# Reading an interface: a minibinder for a Paenibacillus DUF2513 protein

The surface this binder covers combines a helical patch of acidic and hydrophobic side chains, a loop containing proline and lysine, and strands bearing tyrosines. It belongs to a DUF2513 domain-containing protein from Paenibacillus. All structures and changes in binding described here are computed, and none has been checked by experiment.

Target sequence: MKRNMDIVRDLLLLTESLGPEGEHPQKVPYKSSWIDGVDDIEFYYHVRILEEAGFISTYHLNREFDFDTNTAGPEKYYPVTLTWQGHEFLDSIRDNNSWEKVKNSLGKNLSTVPVAVLATVTTEMAKEWALKKLGLK

Starting binder, 78 residues: NLSPSLQITPSMTRAERAIVRAKRESAEAEAAGMESEDALNYLLWYAQQVNGPMSPEEREEFLRRKRERRDRKRAAAQ

Folding the sequences together gives this model.
């Protein structure tokens, strides 16, 4: 499955909005029903790769043994917080105008471009736009 | 930026709708007093990160509390 960078951005915005409850996870796990048009397989794929990339922190119940039923519980991810790296990346792609321009420019390549390159290009587009609005370019 | 009184509206983006749904479910979970099995399993996991592995006695007490909670839920559902 390829990365869908719109789902990545939605998950980062969503995780930021929930905010930390100190260092504890949220009381509700990530649910695919929160984001329209995304099935469970695609949704949890993106949650997993965001955690592996170090952009979000989660409490993950995969392979947690349920002592009451003597079985492994279902795979669940509970949001904890964005990491520092997650905040930096989200901030680089937050501006919707710059993000849409980058997506339109990259097209199919959006899912394969390294994240650092994507962040740099989106940030430069947002900076260019802001300088023009302020009359500095 | 969604206020607590916001409803999902047709003008919202996909991300904004997702935020409202997640916040409503979090508020509902808070109102219910965090009684989910997953919340109890999280508290066990967190305690083990801070305090180390549970003793056999602590594990038995944890399992007892989970069973009592389940039994109360079954009784309330009748």
């Amino acid at each position: 499955m390829k990365r869908n960078m719109d789902i990545v951005r939605d998950l980062l915005l969503l995780t930021e909005s929930l905010g930390p409850e100190g260092e504890h996870p949220q009381k509700v796990p990530y649910k695919s029903s929160w984001i329209d048009g995304v099935d469970d397989i695609e949704f949890y794929y993106h949650v997993r790769i965001l955690e592996e990339a170090g952009f979000i922190s989660t409490y993950h119940l995969n392979r947690e043994f349920d002592f009451d039923t003597n079985t492994a519980g279902p795979e669940k991810y509970y949001p904890v917080t964005l990491t520092w790296q997650g905040h930096e990346f989200l901030d680089s792609i937050r501006d919707n105008n710059s993000w849409e321009k980058v997506k339109n420019s990259l097209g199919k390549n959006l899912s394969t471009v390294p994240v650092a390159v994507l962040a740099t290009v989106t940030t430069e587009m947002a900076k260019e736009w802001a300088l023009k609005k302020l009359g500095l370019k | 930026n969604l206020s607590p009184s916001l409803q999902i509206t047709p003008s919202m983006t996909r991300a904004e709708r997702a935020i409202v749904r997640a916040k409503r479910e979090s508020a509902e979970a808070e109102a219910a007093g965090m009684e989910s099995e997953d919340a109890l399993n999280y508290l066990l996991w967190y305690a083990q990160q801070v305090n180390g592995p549970m003793s056999p006695e602590e594990r038995e007490e944890f399992l007892r509390r989970k069973r009592e909670r389940r039994d109360r839920k079954r009784a309330a559902a009748q």

The binder's first helix lies along target Asp10, Leu14, Ser17, Trp34 and Asp36, while its second meets target Pro25, Tyr59 and Tyr78. Each design edits the template, meaning the best binder so far, and is compared with it.

## 1. Arg14→Tyr + Asp38→Tyr

Can two tyrosines stand in for two charges? Arg14, in the first helix, forms a salt bridge with target Asp10. Asp38, in the second, forms one with target Lys76 and hydrogen-bonds to target Tyr78.

The pair is predicted to impair binding, and no reliable pose emerges. Neutral rings cannot make salt bridges, which may be why, but either edit could be responsible.

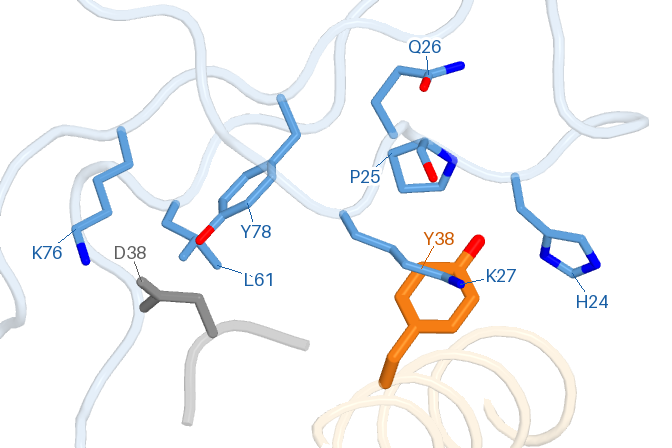
Asp38→Tyr laid onto the earlier pose, with the old side chain gray, the new one orange, and target residues including Leu61, Lys76 and Tyr78 blue. Here and below, any dashes link polar atoms that lie close in one sampled model; the text counts only contacts that most of the models share.

## 2. Arg17→Tyr + Trp45→Ile

What happens when one helix gains a ring and the other loses one? Arg17 pairs with target Asp36, and Trp45 rests against target Tyr59.

The modelled interaction gets weaker, leaving the binder's placement uncertain. Isoleucine offers less surface than tryptophan and tyrosine lacks arginine's charge, so both are plausible causes.

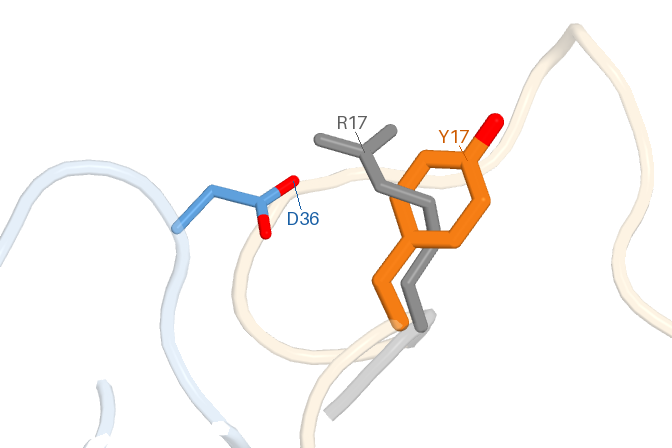
Arg17→Tyr beside target Asp36.

## 3. Leu43→Glu

Does a residue matter if it makes no lasting contact with the target? Leu43, in the second helix, is such a residue.

The edit is predicted to improve binding, and this design becomes the template. Glu43 has no lasting contact either, and binder Tyr42 loses touch with target His24. The contacts do not explain the gain.

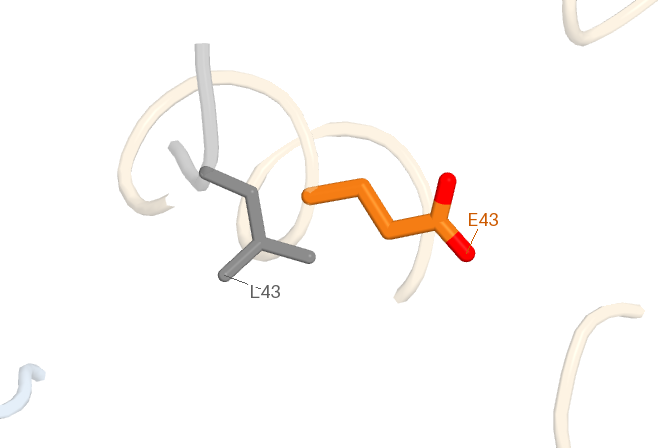
Leu43→Glu, with no target residue near enough to draw.

## 4. Arg17→Glu + Ser26→Asn

How does the first helix take a reversed charge and a longer polar side chain? Arg17 bridges to target Asp36, while Ser26 only grazes target Gln26 and Val28.

This design is predicted to bind more tightly, and both edits enter the template. Asn26 fits against target Gln26 and Lys27, hydrogen-bonding to the latter's backbone. Glu17 sits near the like charge of target Asp36. The amide's grip on the loop may outweigh that repulsion, although neither edit is tested alone.

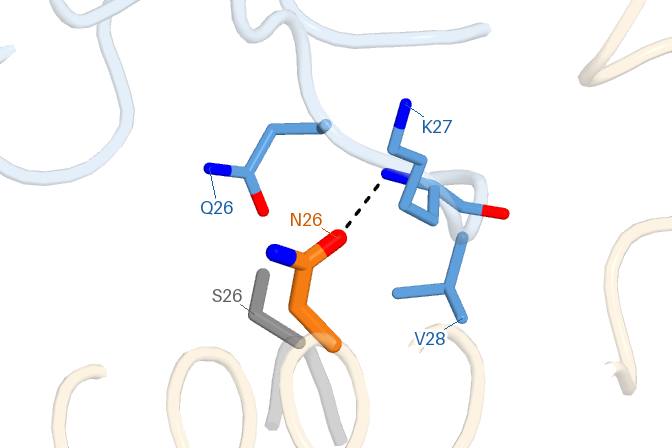
Ser26→Asn with target Gln26, Lys27 and Val28.

## 5. Arg21→Lys + Ala29→Gly + Glu30→Phe

What follows from three edits along the first helix? Arg21 lies on target Trp34, hydrogen-bonds to its backbone and pairs with target Asp36. Ala29 brushes target Lys27 and Val28, and Glu30 leans on that lysine.

The combination is expected to hurt. Lys21 keeps the packing and salt bridge but loses the hydrogen bond, Gly29 makes no lasting contact, and Phe30 still meets target Lys27. Lysine's fewer hydrogen-bond donors and glycine's tendency to loosen helices may both contribute.

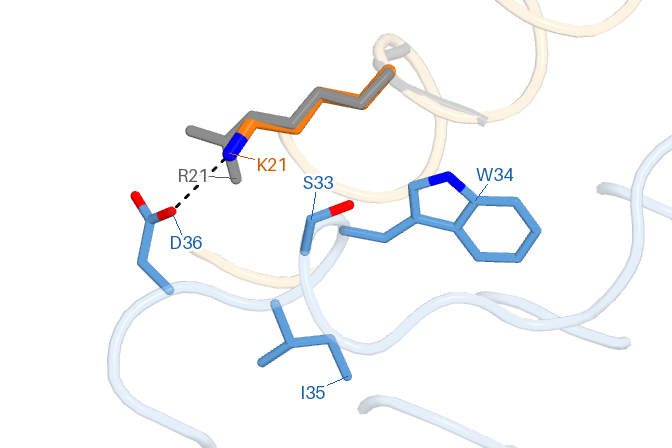
Arg21→Lys with target Trp34, Ile35 and Asp36.

## 6. Ile19→Glu + Asp38→Asn

Suppose the first helix gains an acid and the second loses one: what then? Ile19 nestles against target Leu14 and Ser17, and Asp38 against target Leu61 and Tyr78.

The change is predicted to be very damaging, with no dependable pose. Burying a carboxylate beside leucine is probably costly, though Asn38 may share the blame.

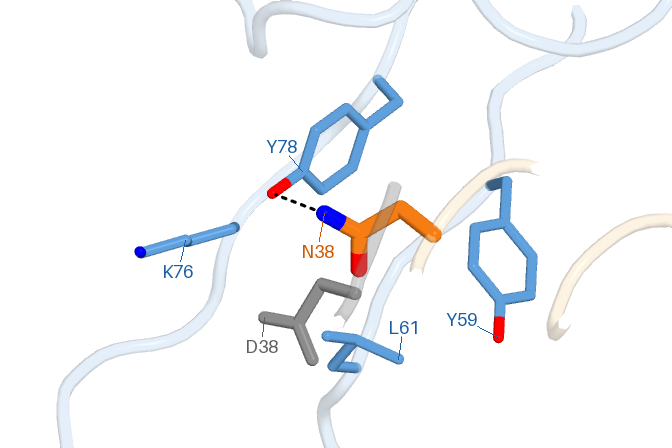
Asp38→Asn with target Tyr59, Leu61, Lys76 and Tyr78.

## 7. Arg14→Phe + Glu30→Pro

How do ring-shaped residues fare near the two ends of the first helix? Arg14 pairs with target Asp10 and touches target Ile35, while Glu30 contacts target Lys27.

The modelled interaction gets much weaker, and the binder cannot be placed with confidence. Phenylalanine forfeits the ion pair, and proline lacks the backbone NH that helices use. Either could account for the result.

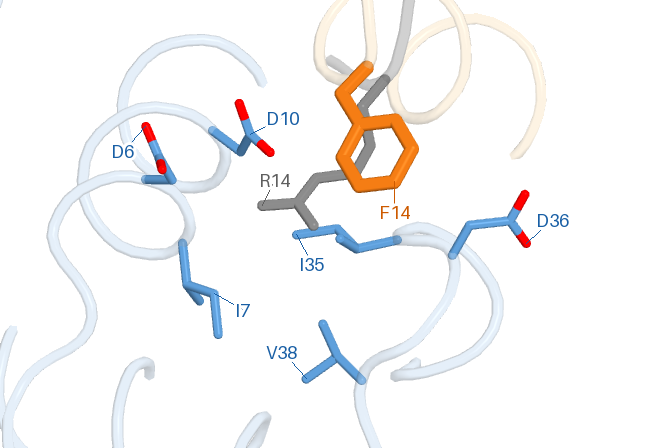
Arg14→Phe with target Asp6, Asp10, Ile35 and Asp36.

## 8. Asn41→Asp

What does a charge do at the rim of the interface? Asn41, in the second helix, just skims target Tyr59.

The edit is predicted to be tolerated, with little change, so the template stays. Asp41 skims the same ring. A similarly shaped side chain with so slight a contact probably has little to gain or lose.

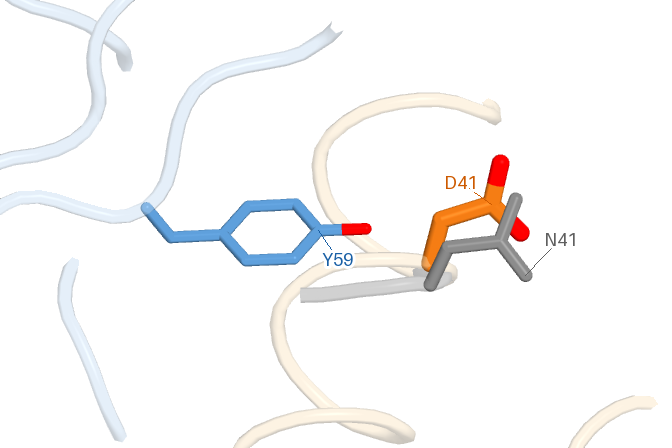
Asn41→Asp beside target Tyr59.

## 9. Lys23→Arg + Glu25→Tyr + Tyr46→Arg

Can the helices trade charged and aromatic character? Lys23 grazes target Ser17 and Leu18. Glu25 pairs with target Lys31 and hydrogen-bonds to target Trp34. Tyr46 covers target Pro20, Glu23 and Pro25 and bonds to the backbone of target Gly22.

This design is predicted to bind far more weakly, and its pose shifts. Tyr25 meets target Val28, Lys31 and Trp34, with a hydrogen bond to the lysine replacing the salt bridge. Neither new arginine holds a contact. Losing both an ion pair and a ring against the prolines may unseat the binder.

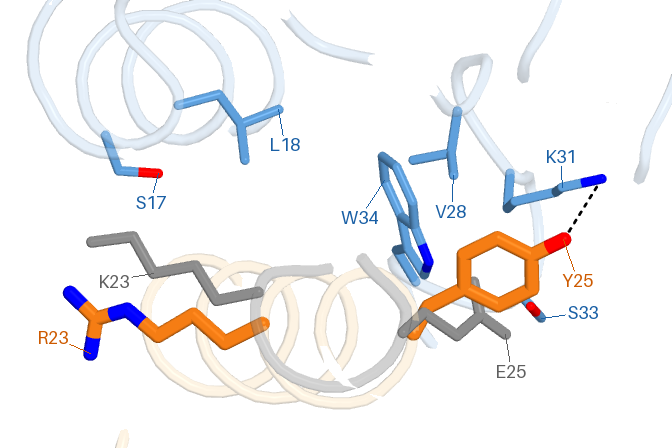
Glu25→Tyr and Lys23→Arg with target Ser17, Leu18, Val28, Lys31 and Trp34.

## 10. Arg14→Gln + Ile19→Val + Tyr46→Ala

What if three side chains get smaller? Arg14 reaches target Asp10, Ile19 lies against target Leu14 and Ser17, and Tyr46 spans the loop from target Pro20 to Pro25.

The trio is predicted to impair binding severely, and no trustworthy pose remains. Charge and packing surface disappear together, so the loss cannot be pinned on one position.

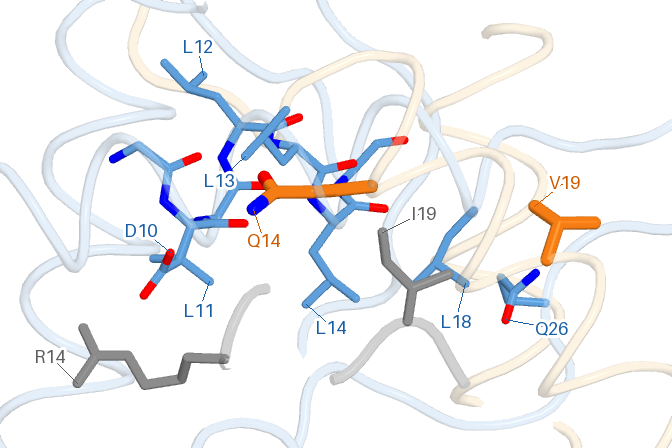
Arg14→Gln and Ile19→Val laid onto the earlier pose, with target Asp10, Leu13 and Leu14.

## 11. Ala18→Phe + Ile19→Thr

How do neighbours in the first helix respond when one grows and the other turns polar? Ala18 sits against target Trp34, and Ile19 against target Leu14 and Ser17.

The pair is expected to hurt badly. Phe18 reaches target Leu13, Leu14 and Trp34, and Thr19 hydrogen-bonds to target Ser17 but gives up the leucine. Binder Ala15 loses target Asp10 and Leu13. The ring may prop the helix away from the surface, or threonine may be too polar here.

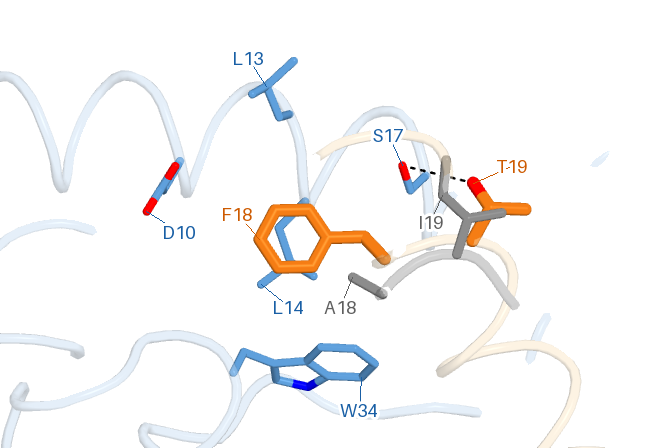
Ala18→Phe and Ile19→Thr, with the old binder laid onto the new pose near target Leu13, Leu14, Ser17 and Trp34.

## 12. Arg21→Ala

How much rides on a single side chain? Arg21 combines packing and a backbone hydrogen bond at target Trp34 with a salt bridge to target Asp36.

The modelled interaction becomes far weaker, and the binder shifts. Ala21 scarcely reaches the tryptophan, and contacts of binder Glu43 and Tyr46 also go. This lone edit points to arginine as an anchor, probably because its long stem and charged tip suit neighbouring aromatic and acidic residues.

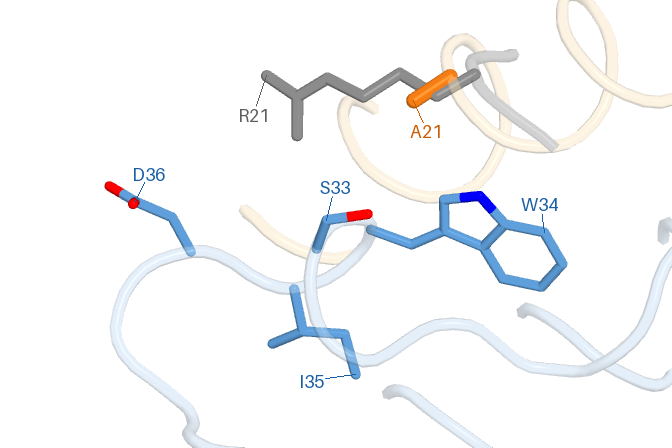
Arg21→Ala with target Trp34, Ile35 and Asp36.

## 13. Asn26→Leu + Glu30→Gln + Glu43→Leu

What happens when the surroundings of target Lys27 become less polar? Asn26 bonds to its backbone and Glu30 rests against it. In this template, Glu43 forms a salt bridge with it and touches target Pro25.

These edits are predicted to be highly damaging, and the pose is unresolved. The lysine loses two nearby acids and a hydrogen-bond partner, a likely combined cause.

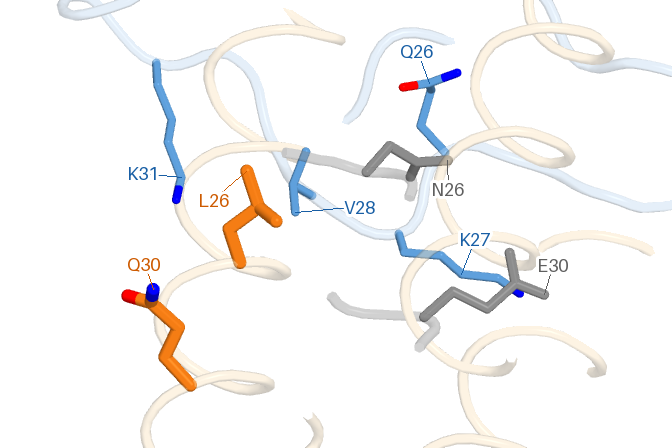
Asn26→Leu and Glu30→Gln laid onto the earlier pose, with target Gln26, Lys27, Val28 and Lys31.

## 14. Arg21→Ala + Ala29→Ser

Does alanine at 21 behave differently alongside a serine at 29? Arg21 holds target Trp34 and Asp36, while Ala29 lightly touches target Lys27 and Val28.

The design is predicted to bind much more weakly. Neither new residue keeps a contact, and binder Glu25 and Asn26 lose hydrogen bonds. Binder Glu35 gains a salt bridge to target Lys27, but apparently cannot make up for the missing arginine.

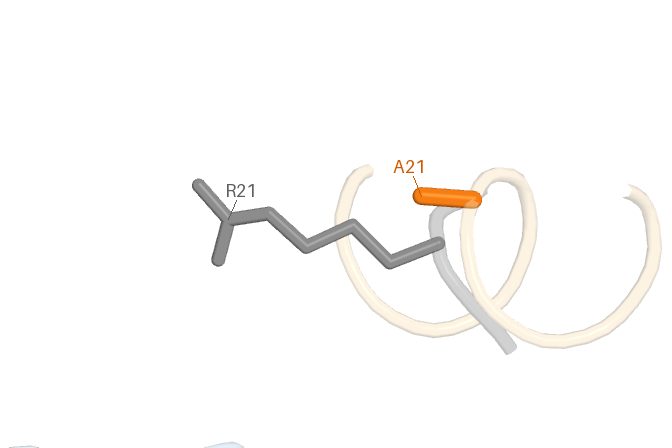
Arg21→Ala, with the old binder laid onto the new pose and no target residue near enough to draw.

## 15. Glu17→Arg + Ala29→Val + Asn41→Asp

What comes of two charge changes and a branched side chain? Glu17 faces the like charge of target Asp36, Ala29 grazes target Lys27 and Val28, and Asn41 skims target Tyr59.

The combination is predicted to be advantageous, and all three edits join the template. Arg17 restores the salt bridge to target Asp36, Val29 packs against target Val28, and Asp41 stays peripheral. Since Asn41→Asp alone changed little, the ion pair and added hydrophobic contact are the likelier contributors.

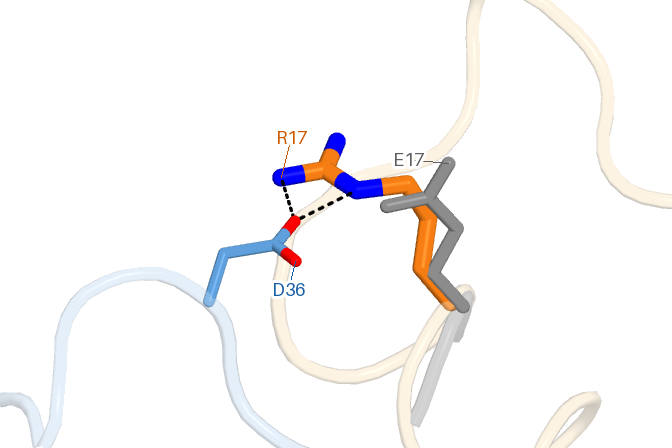
Glu17→Arg beside target Asp36.

## 16. Ala22→Met + Ala39→Trp

How does the interface respond when two alanines grow? Ala22 fits against target Leu18 and Trp34. Ala39, in the second helix, touches target Tyr78 and hydrogen-bonds to it through the binder's backbone.

The edits are predicted to impair binding. Met22 adds target Leu14, and Trp39 adds packing on target Lys27 and bonds to the backbone of target Pro25 and Gln26. However, binder Val29 leaves target Val28, and binder Glu43 loses its salt bridge as other acids take over. The bulk may disturb an already close fit.

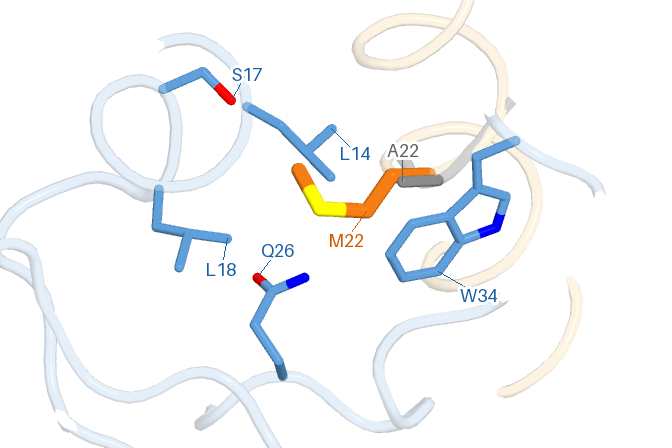
Ala22→Met with target Leu14, Leu18 and Trp34.

## 17. Glu25→Tyr + Tyr42→Glu

What if an acid and a tyrosine swap places? Glu25 pairs with target Lys31 and bonds to target Trp34. Tyr42 lies among target Pro25, Gln26, Tyr59, Tyr78 and Val80, hydrogen-bonding to the backbone of target Pro79.

The modelled interaction weakens sharply. Tyr25 retains packing but neither polar link, and Glu42 touches only target Tyr59. A carboxylate probably suits this largely hydrophobic pocket poorly, though both edits remove interactions.

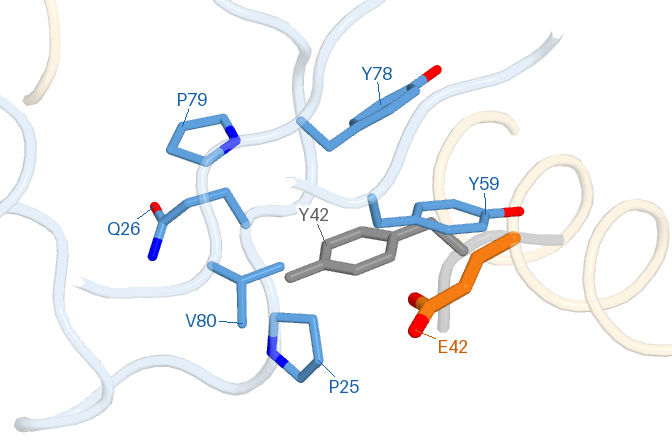
Tyr42→Glu with target Pro25, Tyr59, Tyr78, Pro79 and Val80.

## 18. Ile19→Met

Does the shape of a hydrophobic side chain matter here? The branched Ile19 contacts target Leu14 and Ser17.

Predicted binding is essentially unchanged, and the template keeps isoleucine. Met19 preserves both contacts and also reaches target Leu13. The patch seems to accept either shape, without rewarding the extra reach.

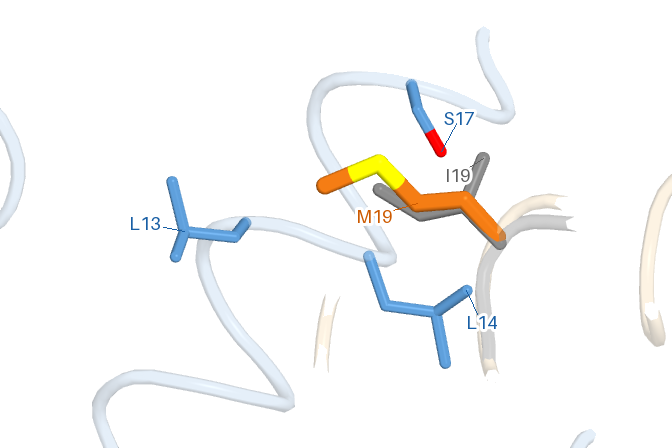
Ile19→Met with target Leu13, Leu14 and Ser17.

## 19. Glu25→Ile + Asn26→Arg + Tyr42→Met

Can other side chains do the work of three hydrogen-bonding residues? Glu25 engages target Lys31 and Trp34. Asn26 bonds to target Gln26 and the backbone of target Lys27 and Val28, while Tyr42 bonds to the backbone of target Pro79.

This design is predicted to bind more weakly and is set aside. Ile25 keeps its packing, Arg26 touches only target Gln26, and Met42 meets target Pro25, Tyr59 and Tyr78. All three lose their polar links, suggesting that packing alone does not replace them.

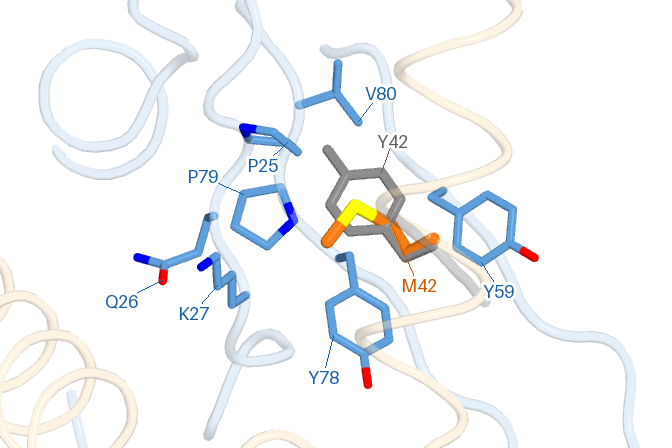
Tyr42→Met with target Pro25, Tyr59, Tyr78 and Val80.

## What this target wants from a binder

The best binder is design 15, which differs from the start by Ser26→Asn + Ala29→Val + Asn41→Asp + Leu43→Glu. It is predicted to bind far more tightly than the starting design, with a confidently modelled interface.

Final sequence: NLSPSLQITPSMTRAERAIVRAKRENAEVEAAGMESEDALDYELWYAQQVNGPMSPEEREEFLRRKRERRDRKRAAAQ

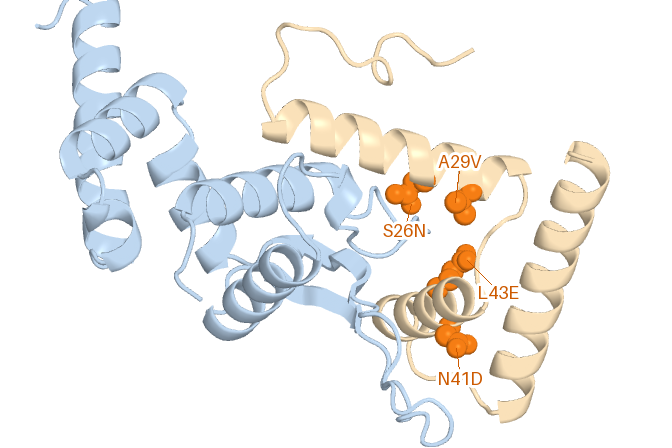
The final complex, with the target pale blue, the binder pale orange and side chains that differ from the start as orange spheres.

On the first helix, the predictions favor arginines at 14, 17 and 21, facing target Asp10 and Asp36. The evidence is clearest for Arg21, which also grips target Trp34, while Arg17 seems more negotiable. They also favor alanines at 18 and 22, isoleucine or methionine at 19, and Glu25 for target Lys31 and Trp34. Asn26 and Val29 suit the loop around target Lys27 and Val28.

On the second helix, they favor Asp38 and Glu43 opposite target Lys76 and Lys27, a small residue at 39, and aromatic rings at 42, 45 and 46 against the target's tyrosines and prolines. Position 41 accepts asparagine or aspartate.

The predictions argue against stripping out these ion pairs, placing charges on hydrophobic patches, and enlarging the closely fitted alanines at 18, 22 and 39. Most of these preferences rest on combined edits, so they are firmer as a pattern than at any one position.